# Reading a nanobody interface with a DUF2141 protein, mutant by mutant

The starting design is a nanobody with no reliably modelled position on its target, a DUF2141 domain-containing protein from Sphingomonadaceae. Every structure and binding outcome here comes from computer prediction, not measurement.

Target: MIPLALVAITALHAVPQRDLGKAEGACRPSETGPAFMVQVDGLKDRSGLLKLEVYPSTDADFLDDDTHLVEKGLVFRRVEVSPAMTGPVRICVRVPSPGRYAISLLHDRNGDHRFNISIDGIGFASNPKLGWSKPKASNSSAIATSGITPTVIVINYRHGLSMRPDRP

Starting nanobody: QVQLVESGGGLVQAGGSLRLSCAASGFKHSIFAMAWYRQAPGKEREWVAAIHFNGSDTKYADSVKGRFTISRDNAKNTVYLQMNSLKPEDTAVYYCYVFTLRDYWGQGTQVTVSA

Predicted structure:
């Protein structure tokens, strides 16, 4: 009989950093929750990948290193998908319990798994106005129920010297 | 791993000048902005100056406009704060700040302006 500690250690070593939070975040067929259904608005195009990430709703943990969050036993979820070529774009992500979570969404338009401010897009739950510093977790969060919670994230892209939506 | 290393602080007489540097390394994502903040004893940390990722658009707190200049050396990934016409009220620990997708802070460098 393999002890639970050995199984957990083996599973962590087998998961690439890029895939951290994906198994936990993947919605099931006929998902009942707790989960967010994120509608993605304002896409510049349907190229590349969308990367949705869920964090604890505190400034210390929001957008922190995924390995650090997982090692501390804090919530971290990731869903990475190609945008649908037509129609609405929606991303389902599971969360561990009802509550407040910070959410980021990256439009990685060339699929290189890096944020390039010149070509990529970024959005956050509650759609805060983006400035020259990290948005606060309280302004980048949504509240999950026990069911499926709909929410809308509008993607921001570079416009000259600022990041904002392509259309108001 | 990300590192921010500030230098250039020290003691200077009022009316003098100092140039602060912050060498940044280990970033894999684009930097949105770099900035300087300062914190005097018993006060909250306050924003001083910022420079946009394009290297040319800058912003300054009203208290330092015309006296301080923020600049960036793209080849060295280093941000500078040229501080001229220093006043005793500029005495503080100055912190380098980098925003990429996370907040990154330096450890601070002390600036002391004697009357």
């Amino acid at each position: 009989m393999i002890p639970l500690a050995l199984v957990a250690i083996t599973a962590l070593h087998a998961v690439p950093q890029r895939d951290l939070g994906k198994a936990e975040g993947a919605c099931r067929p006929s998902e009942t929750g707790p989960a967010f259904m994120v509608q993605v608005d304002g896409l510049k195009d349907r190229s590349g990948l969308l990367k949705l990430e869920v964090y604890p709703s505190t400034d210390a943990d929001f957008l922190d290193d995924d390995t650090h969050l997982v090692e501390k036993g804090l919530v971290f979820r990731r869903v990475e998908v190609s945008p649908a070529m037509t129609g609405p774009v929606r991303i389902c992500v599971r969360v561990p319990s009802p509550g407040r979570y910070a959410i980021s969404l990256l439009h990685d338009r060339n699929g290189d798994h890096r944020f390039n401010i010149s070509i990529d897009g970024i959005g956050f739950a509650s759609n805060p106005k983006l400035g020259w510093s990290k948005p606060k977790a309280s302004n980048s969060s949504a509240i999950a129920t026990s069911g499926i919670t709909p929410t809308v994230i509008v993607i921001n892209y570079r416009h000259g010297l600022s990041m904002r939506p392509d259309r108001p | 791993q990300v590192q921010l290393v500030e230098s250039g602080g020290g003691l200077v007489q009022a009316g003098g000048s100092l140039r602060l540097s912050c060498a940044a390394s280990g970033f894999k994502h684009s930097i949105f902005a770099m900035a300087w903040y300062r914190q005097a004893p018993g006060k909250e940390r306050e924003w001083v100056a910022a420079i946009h990722f394009n290297g040319s658009d800058t912003k300054y707190a009203d208290s330092v406009k015309g006296r301080f200049t923020i600049s960036r050396d793209n080849a060295k990934n280093t941000v500078y704060l040229q501080m001229n016409s220093l006043k005793p009220e500029d005495t503080a620990v100055y912190y380098c700040y980098v925003f990429t997708l996370r907040d990154y802070w330096g450890q601070g460098t002390q600036v002391t302006v004697s009357a």

Residues are numbered sequentially along each chain, not by an antibody scheme. All mutations are in the nanobody, and each mutant is compared with the parent, the best design so far.

## His29Asn

Problem: Is the nanobody predicted to bind better with His29Asn?

Solution: No, about the same. In CDR1, Asn29 lies against target Arg114 and Phe115 and hydrogen-bonds to the latter's backbone. The parent offers no dependable contacts for comparison, and His29 stays.

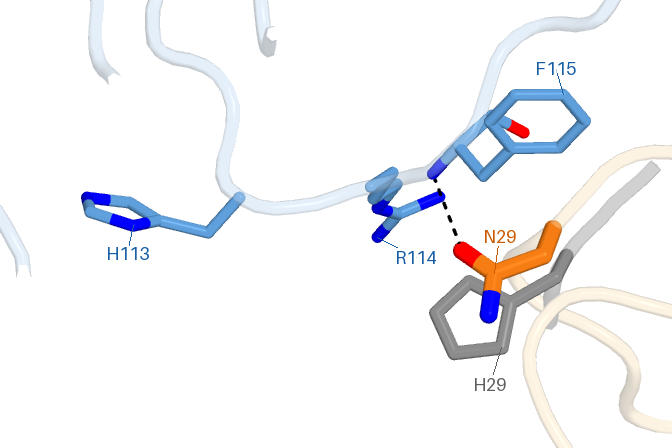
His29Asn beside target His113, Arg114 and Phe115, with the old side chain gray, the new one orange and the target blue. Dashes in these pictures mark polar contacts in a single prediction; the discussion ignores those that don't recur across predictions.

## Arg102Phe

Problem: Weaker or stronger: the nanobody with Arg102Phe?

Solution: Weaker, the prediction says. An aromatic ring replaces a positive charge in CDR3, but neither design docks convincingly, so contacts cannot explain the loss.

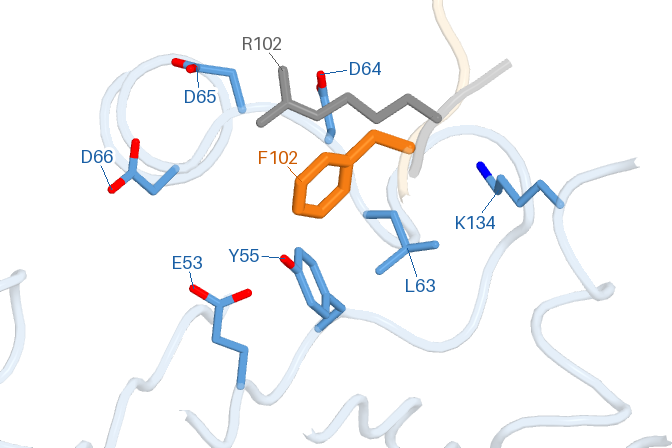
Arg102Phe with target Leu63, Asp64, Asp65 and Lys134.

## Ile51Tyr

Problem: True or false: Ile51Tyr boosts predicted affinity.

Solution: False; it goes down. This CDR2 side chain grows larger and more polar, but with both placements uncertain, the cause is unclear.

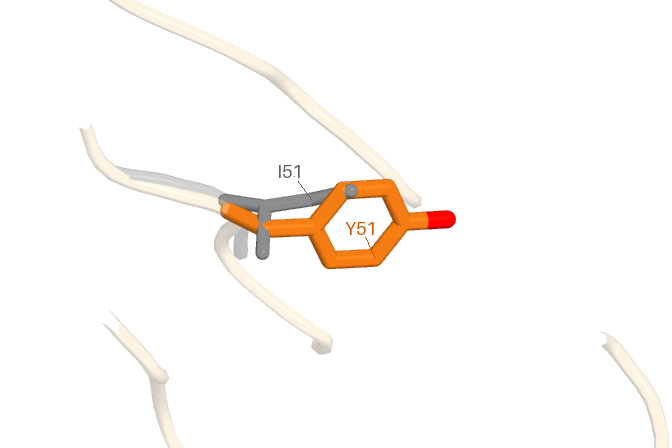
Ile51Tyr, with the old binder laid onto the new pose and no target residue close enough to draw.

## His52Arg

Problem: Does His52Arg damage the modelled interface?

Solution: No, it likely benefits binding. The nanobody now settles into a defined pose, with CDR2's Arg52 resting on target Trp132 and hydrogen-bonding to the backbone of Leu161. Arginine's length plausibly lets it lie along the ring while reaching a backbone oxygen. This mutant becomes the parent.

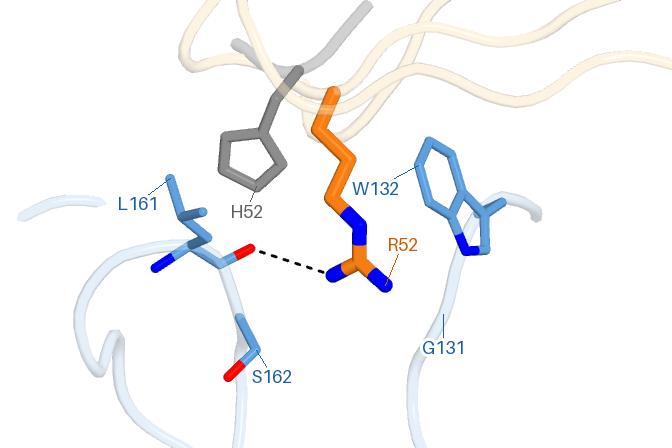
His52Arg with target Gly131, Trp132, Leu161 and Ser162.

## Phe99Leu

Problem: Is the Phe99Leu mutant likely to gain or lose affinity?

Solution: Likely to gain. In CDR3, Leu99 keeps phenylalanine's contacts with target Ser133 and Lys134 but gives up Pro135. Binder Phe53 picks up target Ser162, while binder Phe32, Asn54 and Arg102 lose target Ile122, Leu161 and Asp64, respectively. The smaller side chain may let the nanobody seat more comfortably, and it carries forward.

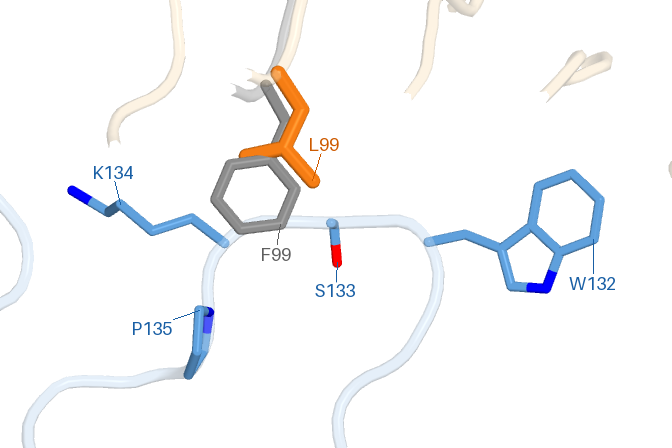
Phe99Leu with target Ser133, Lys134 and Pro135.

## Phe53Tyr

Problem: Does Phe53Tyr compromise predicted binding relative to the parent?

Solution: Yes, it does. CDR2's Phe53 touches target Ile117, Arg158, Leu161, Ser162 and Met163, whereas tyrosine keeps only the first two. Binder Arg102 regains target Asp64, but the added hydroxyl probably fits poorly in this largely greasy patch.

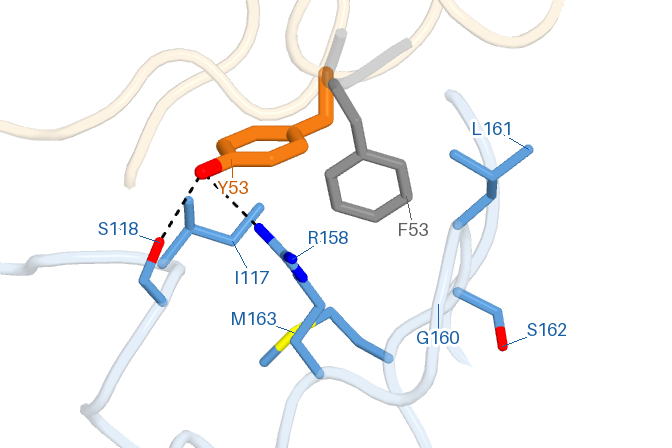
Phe53Tyr with target Ile117, Arg158, Leu161, Ser162 and Met163.

## Ser30Arg + Tyr97Glu + Leu101Tyr

Problem: Is binding predicted to improve with Ser30Arg + Tyr97Glu + Leu101Tyr?

Solution: No, it is far worse, and the pose becomes uncertain. In the parent, CDR1's Ser30 hydrogen-bonds to the target backbone at Phe115 and Ile117. In CDR3, Tyr97 touches target Ser133 and bonds to the Lys134 backbone, while Leu101 meets Phe115. With all three changed, none can be blamed alone.

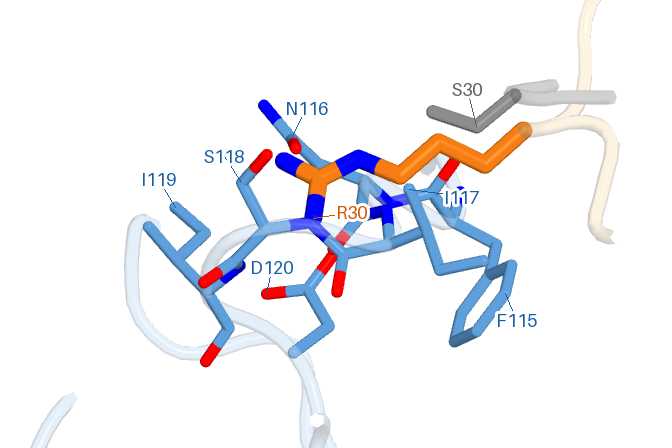
Ser30Arg, laid onto the earlier design's pose, with target Phe115, Asn116 and Ile117.

## Leu99His

Problem: Weaker or stronger: the nanobody with Leu99His?

Solution: Predicted to be weaker. His99 still touches target Ser133 and Lys134 and adds a hydrogen bond to the Ser133 backbone, while binder Leu101 gains target Ile122. The new bond may not repay the cost of taking a polar ring out of water.

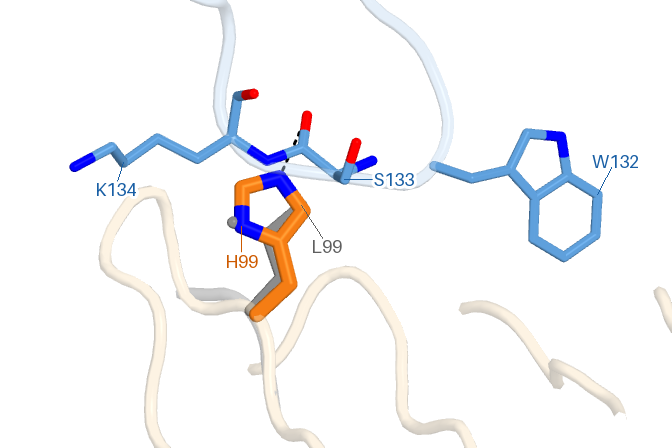
Leu99His with target Trp132, Ser133 and Lys134.

## His29Met

Problem: True or false: His29Met raises predicted affinity.

Solution: False; it falls sharply, and no trustworthy pose remains. His29 sits against target Arg114 and Phe115 and hydrogen-bonds to the Phe115 backbone, as asparagine does in the earlier mutant. Methionine's side chain lacks an equivalent polar group, which may explain the difference.

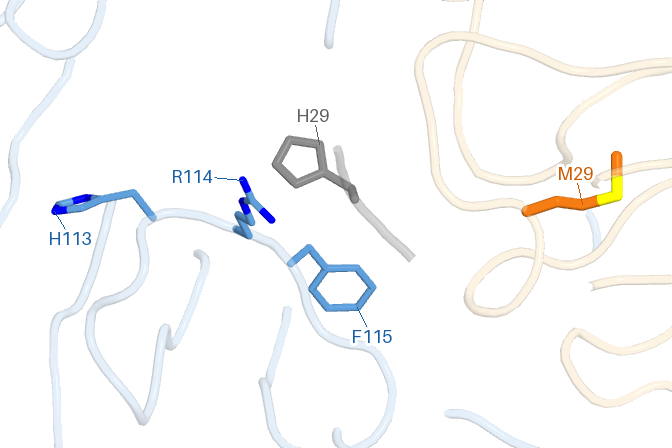
His29Met, laid onto the earlier design's pose, with target His113, Arg114 and Phe115.

## Ser30Asp + Phe32Ile

Problem: Does Ser30Asp + Phe32Ile harm the modelled interface?

Solution: No, binding likely benefits. Asp30 preserves the backbone-to-backbone hydrogen bond with target Phe115 and the bond to Ile117's backbone, and now also presses against Phe115. Position 32 trades target Ile117 and Met163 for Phe115. CDR1 may fit more snugly around that ring, though the credit cannot be split. Both mutations join the parent.

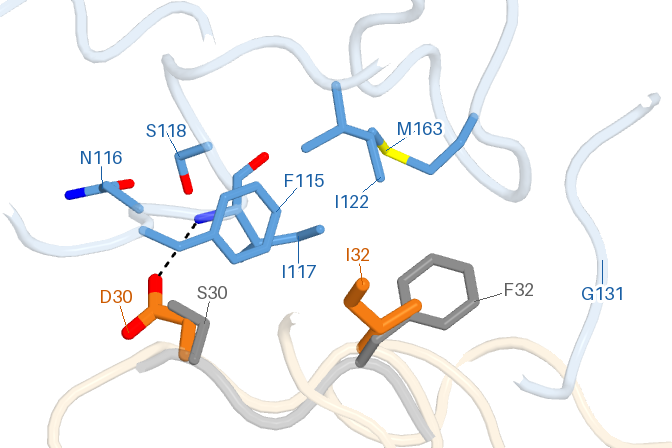
Ser30Asp + Phe32Ile with target Phe115, Asn116, Ile117 and Met163.

## Asp30Leu

Problem: Is the Asp30Leu mutant likely to gain or lose affinity?

Solution: Likely to lose a great deal. The nanobody no longer docks reliably. Serine and aspartate are both small and polar enough to bond with the target's Phe115–Ile117 backbone, and leucine would probably cover those polar groups without satisfying them.

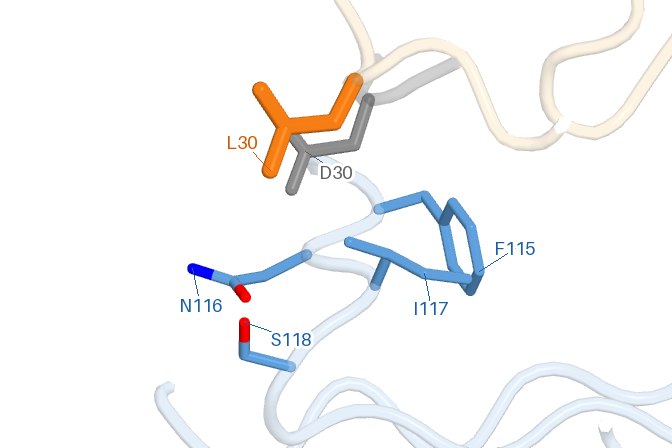
Asp30Leu, laid onto the earlier design's pose, with target Phe115, Asn116 and Ile117.

## Ala50Gly

Problem: Does Ala50Gly compromise predicted binding?

Solution: No, it roughly matches the parent. CDR2's Ala50 rests against target Trp132, which glycine only grazes. The methyl group seems to matter little, and the parent is unchanged.

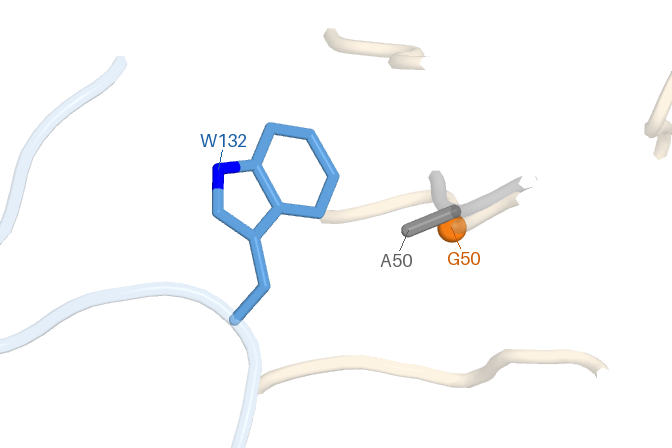
Ala50Gly beside target Trp132.

## Ala33Val + Ala50Gly + Asp57Ser

Problem: Is the nanobody predicted to bind better with Ala33Val + Ala50Gly + Asp57Ser?

Solution: Yes, better. CDR1's Val33 makes solid contact with target Trp132, which alanine only brushes, and the binder's framework Trp47 joins in. Gly50 eases away from that ring, while CDR2's Ser57 lets go of it but keeps target Leu161.

Trp132 thus gains greasy neighbors and sheds a charged one, a plausible advantage. Since Ala50Gly alone is neutral, the gain presumably needs at least one of the others. All three carry forward.

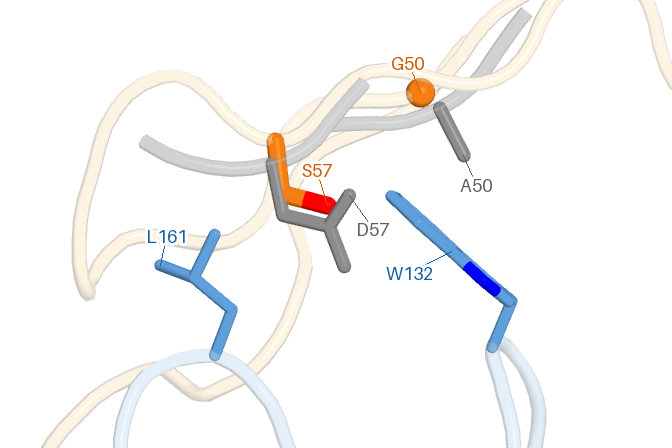
Asp57Ser and Ala50Gly with target Trp132 and Leu161.

## Lys28Arg + Ile31Thr + Arg52Gln

Problem: Weaker or stronger: the nanobody with Lys28Arg + Ile31Thr + Arg52Gln?

Solution: Much weaker, by prediction. In CDR1, Arg28 forms a backbone hydrogen bond with target Arg114, which lysine only skims, and position 31 remains marginal to target Ile117. Gln52 stays on target Trp132 but loses the bond to Leu161's backbone. That loss is a reasonable suspect, though this mutant does not isolate it.

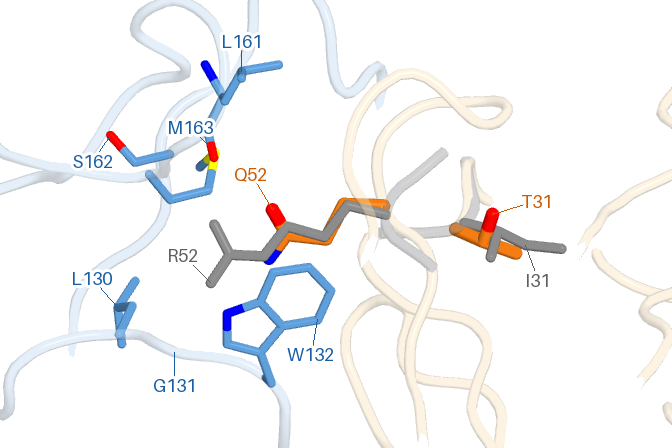
Arg52Gln and Ile31Thr with target Trp132, Leu161 and Met163.

## Asp103Trp

Problem: True or false: Asp103Trp boosts predicted affinity.

Solution: False; it drops steeply. CDR3's Asp103 touches only target Lys134. Tryptophan adds target Ala60 and Leu63, plus hydrogen bonds to the Phe62 and Leu63 backbone. Binder Arg102 leaves Leu63 for a salt bridge with target Glu53 and bonds to Tyr55 and the Asp64 backbone.

However, binder Tyr97 and Leu99 both lose target Ser133. The bulky ring may pull CDR3 out of place, and it also removes a negative charge beside a lysine.

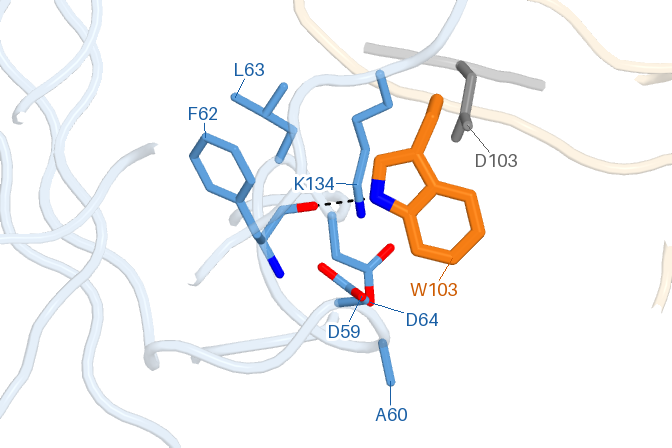
Asp103Trp with target Ala60, Phe62, Leu63 and Lys134.

## Leu99Tyr + Leu101Trp

Problem: Does Leu99Tyr + Leu101Trp damage the modelled interface?

Solution: Yes, binding likely suffers badly. Tyr99 retains target Ser133 and Lys134. Trp101 keeps target Leu106 and spreads onto Ser104, Leu105, Ile122 and Phe124, but loses Phe115, as does binder Asp30. The extra bulk may loosen the hold on Phe115, although either mutation could be responsible.

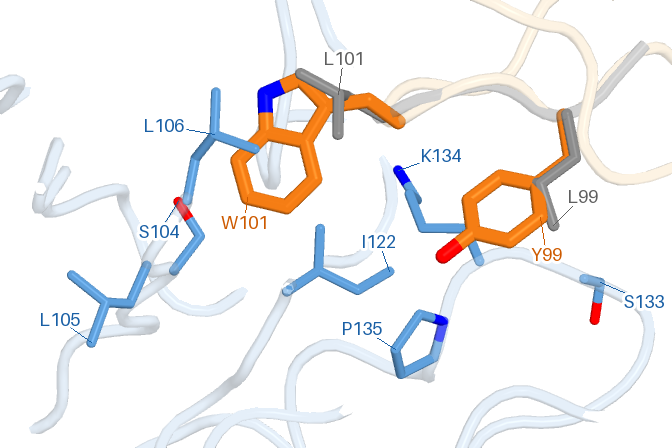
Leu99Tyr + Leu101Trp with target Leu106, Ile122, Ser133 and Lys134.

## Leu99Met

Problem: Is the Leu99Met mutant likely to gain or lose affinity?

Solution: Likely to lose heavily. Met99 keeps target Lys134 but swaps Ser133 for Pro135, a small shift that hardly explains so large a drop. With phenylalanine and histidine also trailing leucine, a compact, branched shape seems to matter here.

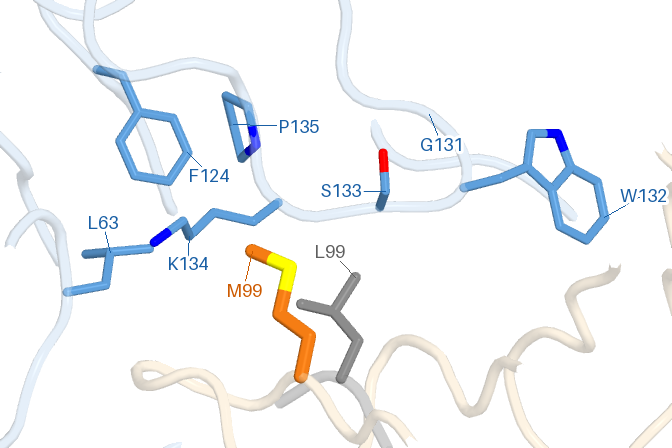
Leu99Met with target Ser133, Lys134 and Pro135.

## Asp30Trp + Thr58Asp + Arg102Gln

Problem: Does Asp30Trp + Thr58Asp + Arg102Gln compromise predicted binding?

Solution: Yes, severely, leaving no dependable pose. In the parent, Asp30 bonds to the target's Phe115–Ile117 backbone, CDR2's Thr58 skims target Trp132, and Arg102 leans on target Leu63. The leucine result makes tryptophan at 30 a suspect, but the other mutations may contribute.

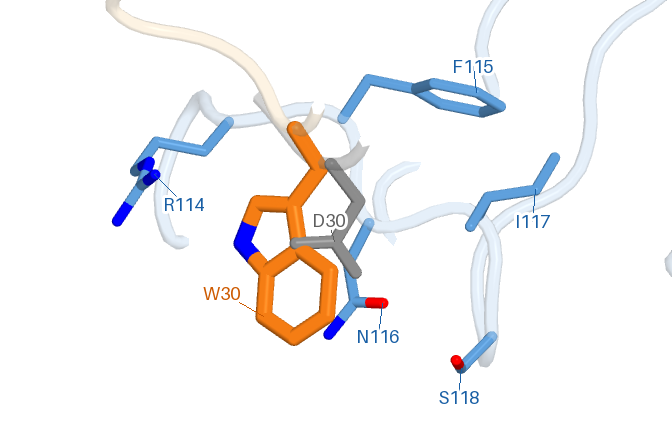
Asp30Trp with target Arg114, Phe115, Asn116 and Ile117.

## What this target wants

The best design combines Ser30Asp + Phe32Ile + Ala33Val + Ala50Gly + His52Arg + Asp57Ser + Phe99Leu. It has a confidently modelled interface and is predicted to bind far better than the start.

Final nanobody: QVQLVESGGGLVQAGGSLRLSCAASGFKHDIIVMAWYRQAPGKEREWVAGIRFNGSSTKYADSVKGRFTISRDNAKNTVYLQMNSLKPEDTAVYYCYVLTLRDYWGQGTQVTVSA

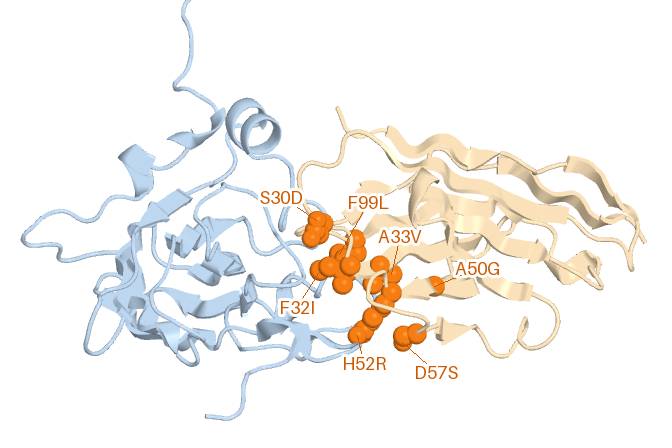
The final complex, with the target pale blue, the binder pale orange and side chains that differ from the start as orange spheres.

Along the target's Arg114–Ile117 loop, the predictions favor hydrogen bonds to the backbone, with a polar residue at binder position 29 and a small polar one at 30. Binder Ile32 and Leu101 supply greasy contact with target Phe115.

Around target Trp132, they favor a surround of binder Val33, Trp47, Arg52 and Lys59, with the arginine also reaching target Leu161's backbone. At nearby binder position 53, phenylalanine fares better than tyrosine.

At target Ser133 and Lys134, the preferred arrangement has a compact leucine at binder position 99, accompanied by Tyr97 and Asp103.

The predictions discourage hydrophobic replacements at binder positions 29 and 30, rings or methionine at 99, and tryptophan at 103. Extra contacts alone are a poor guide, since several mutants gain them and are still predicted to bind worse.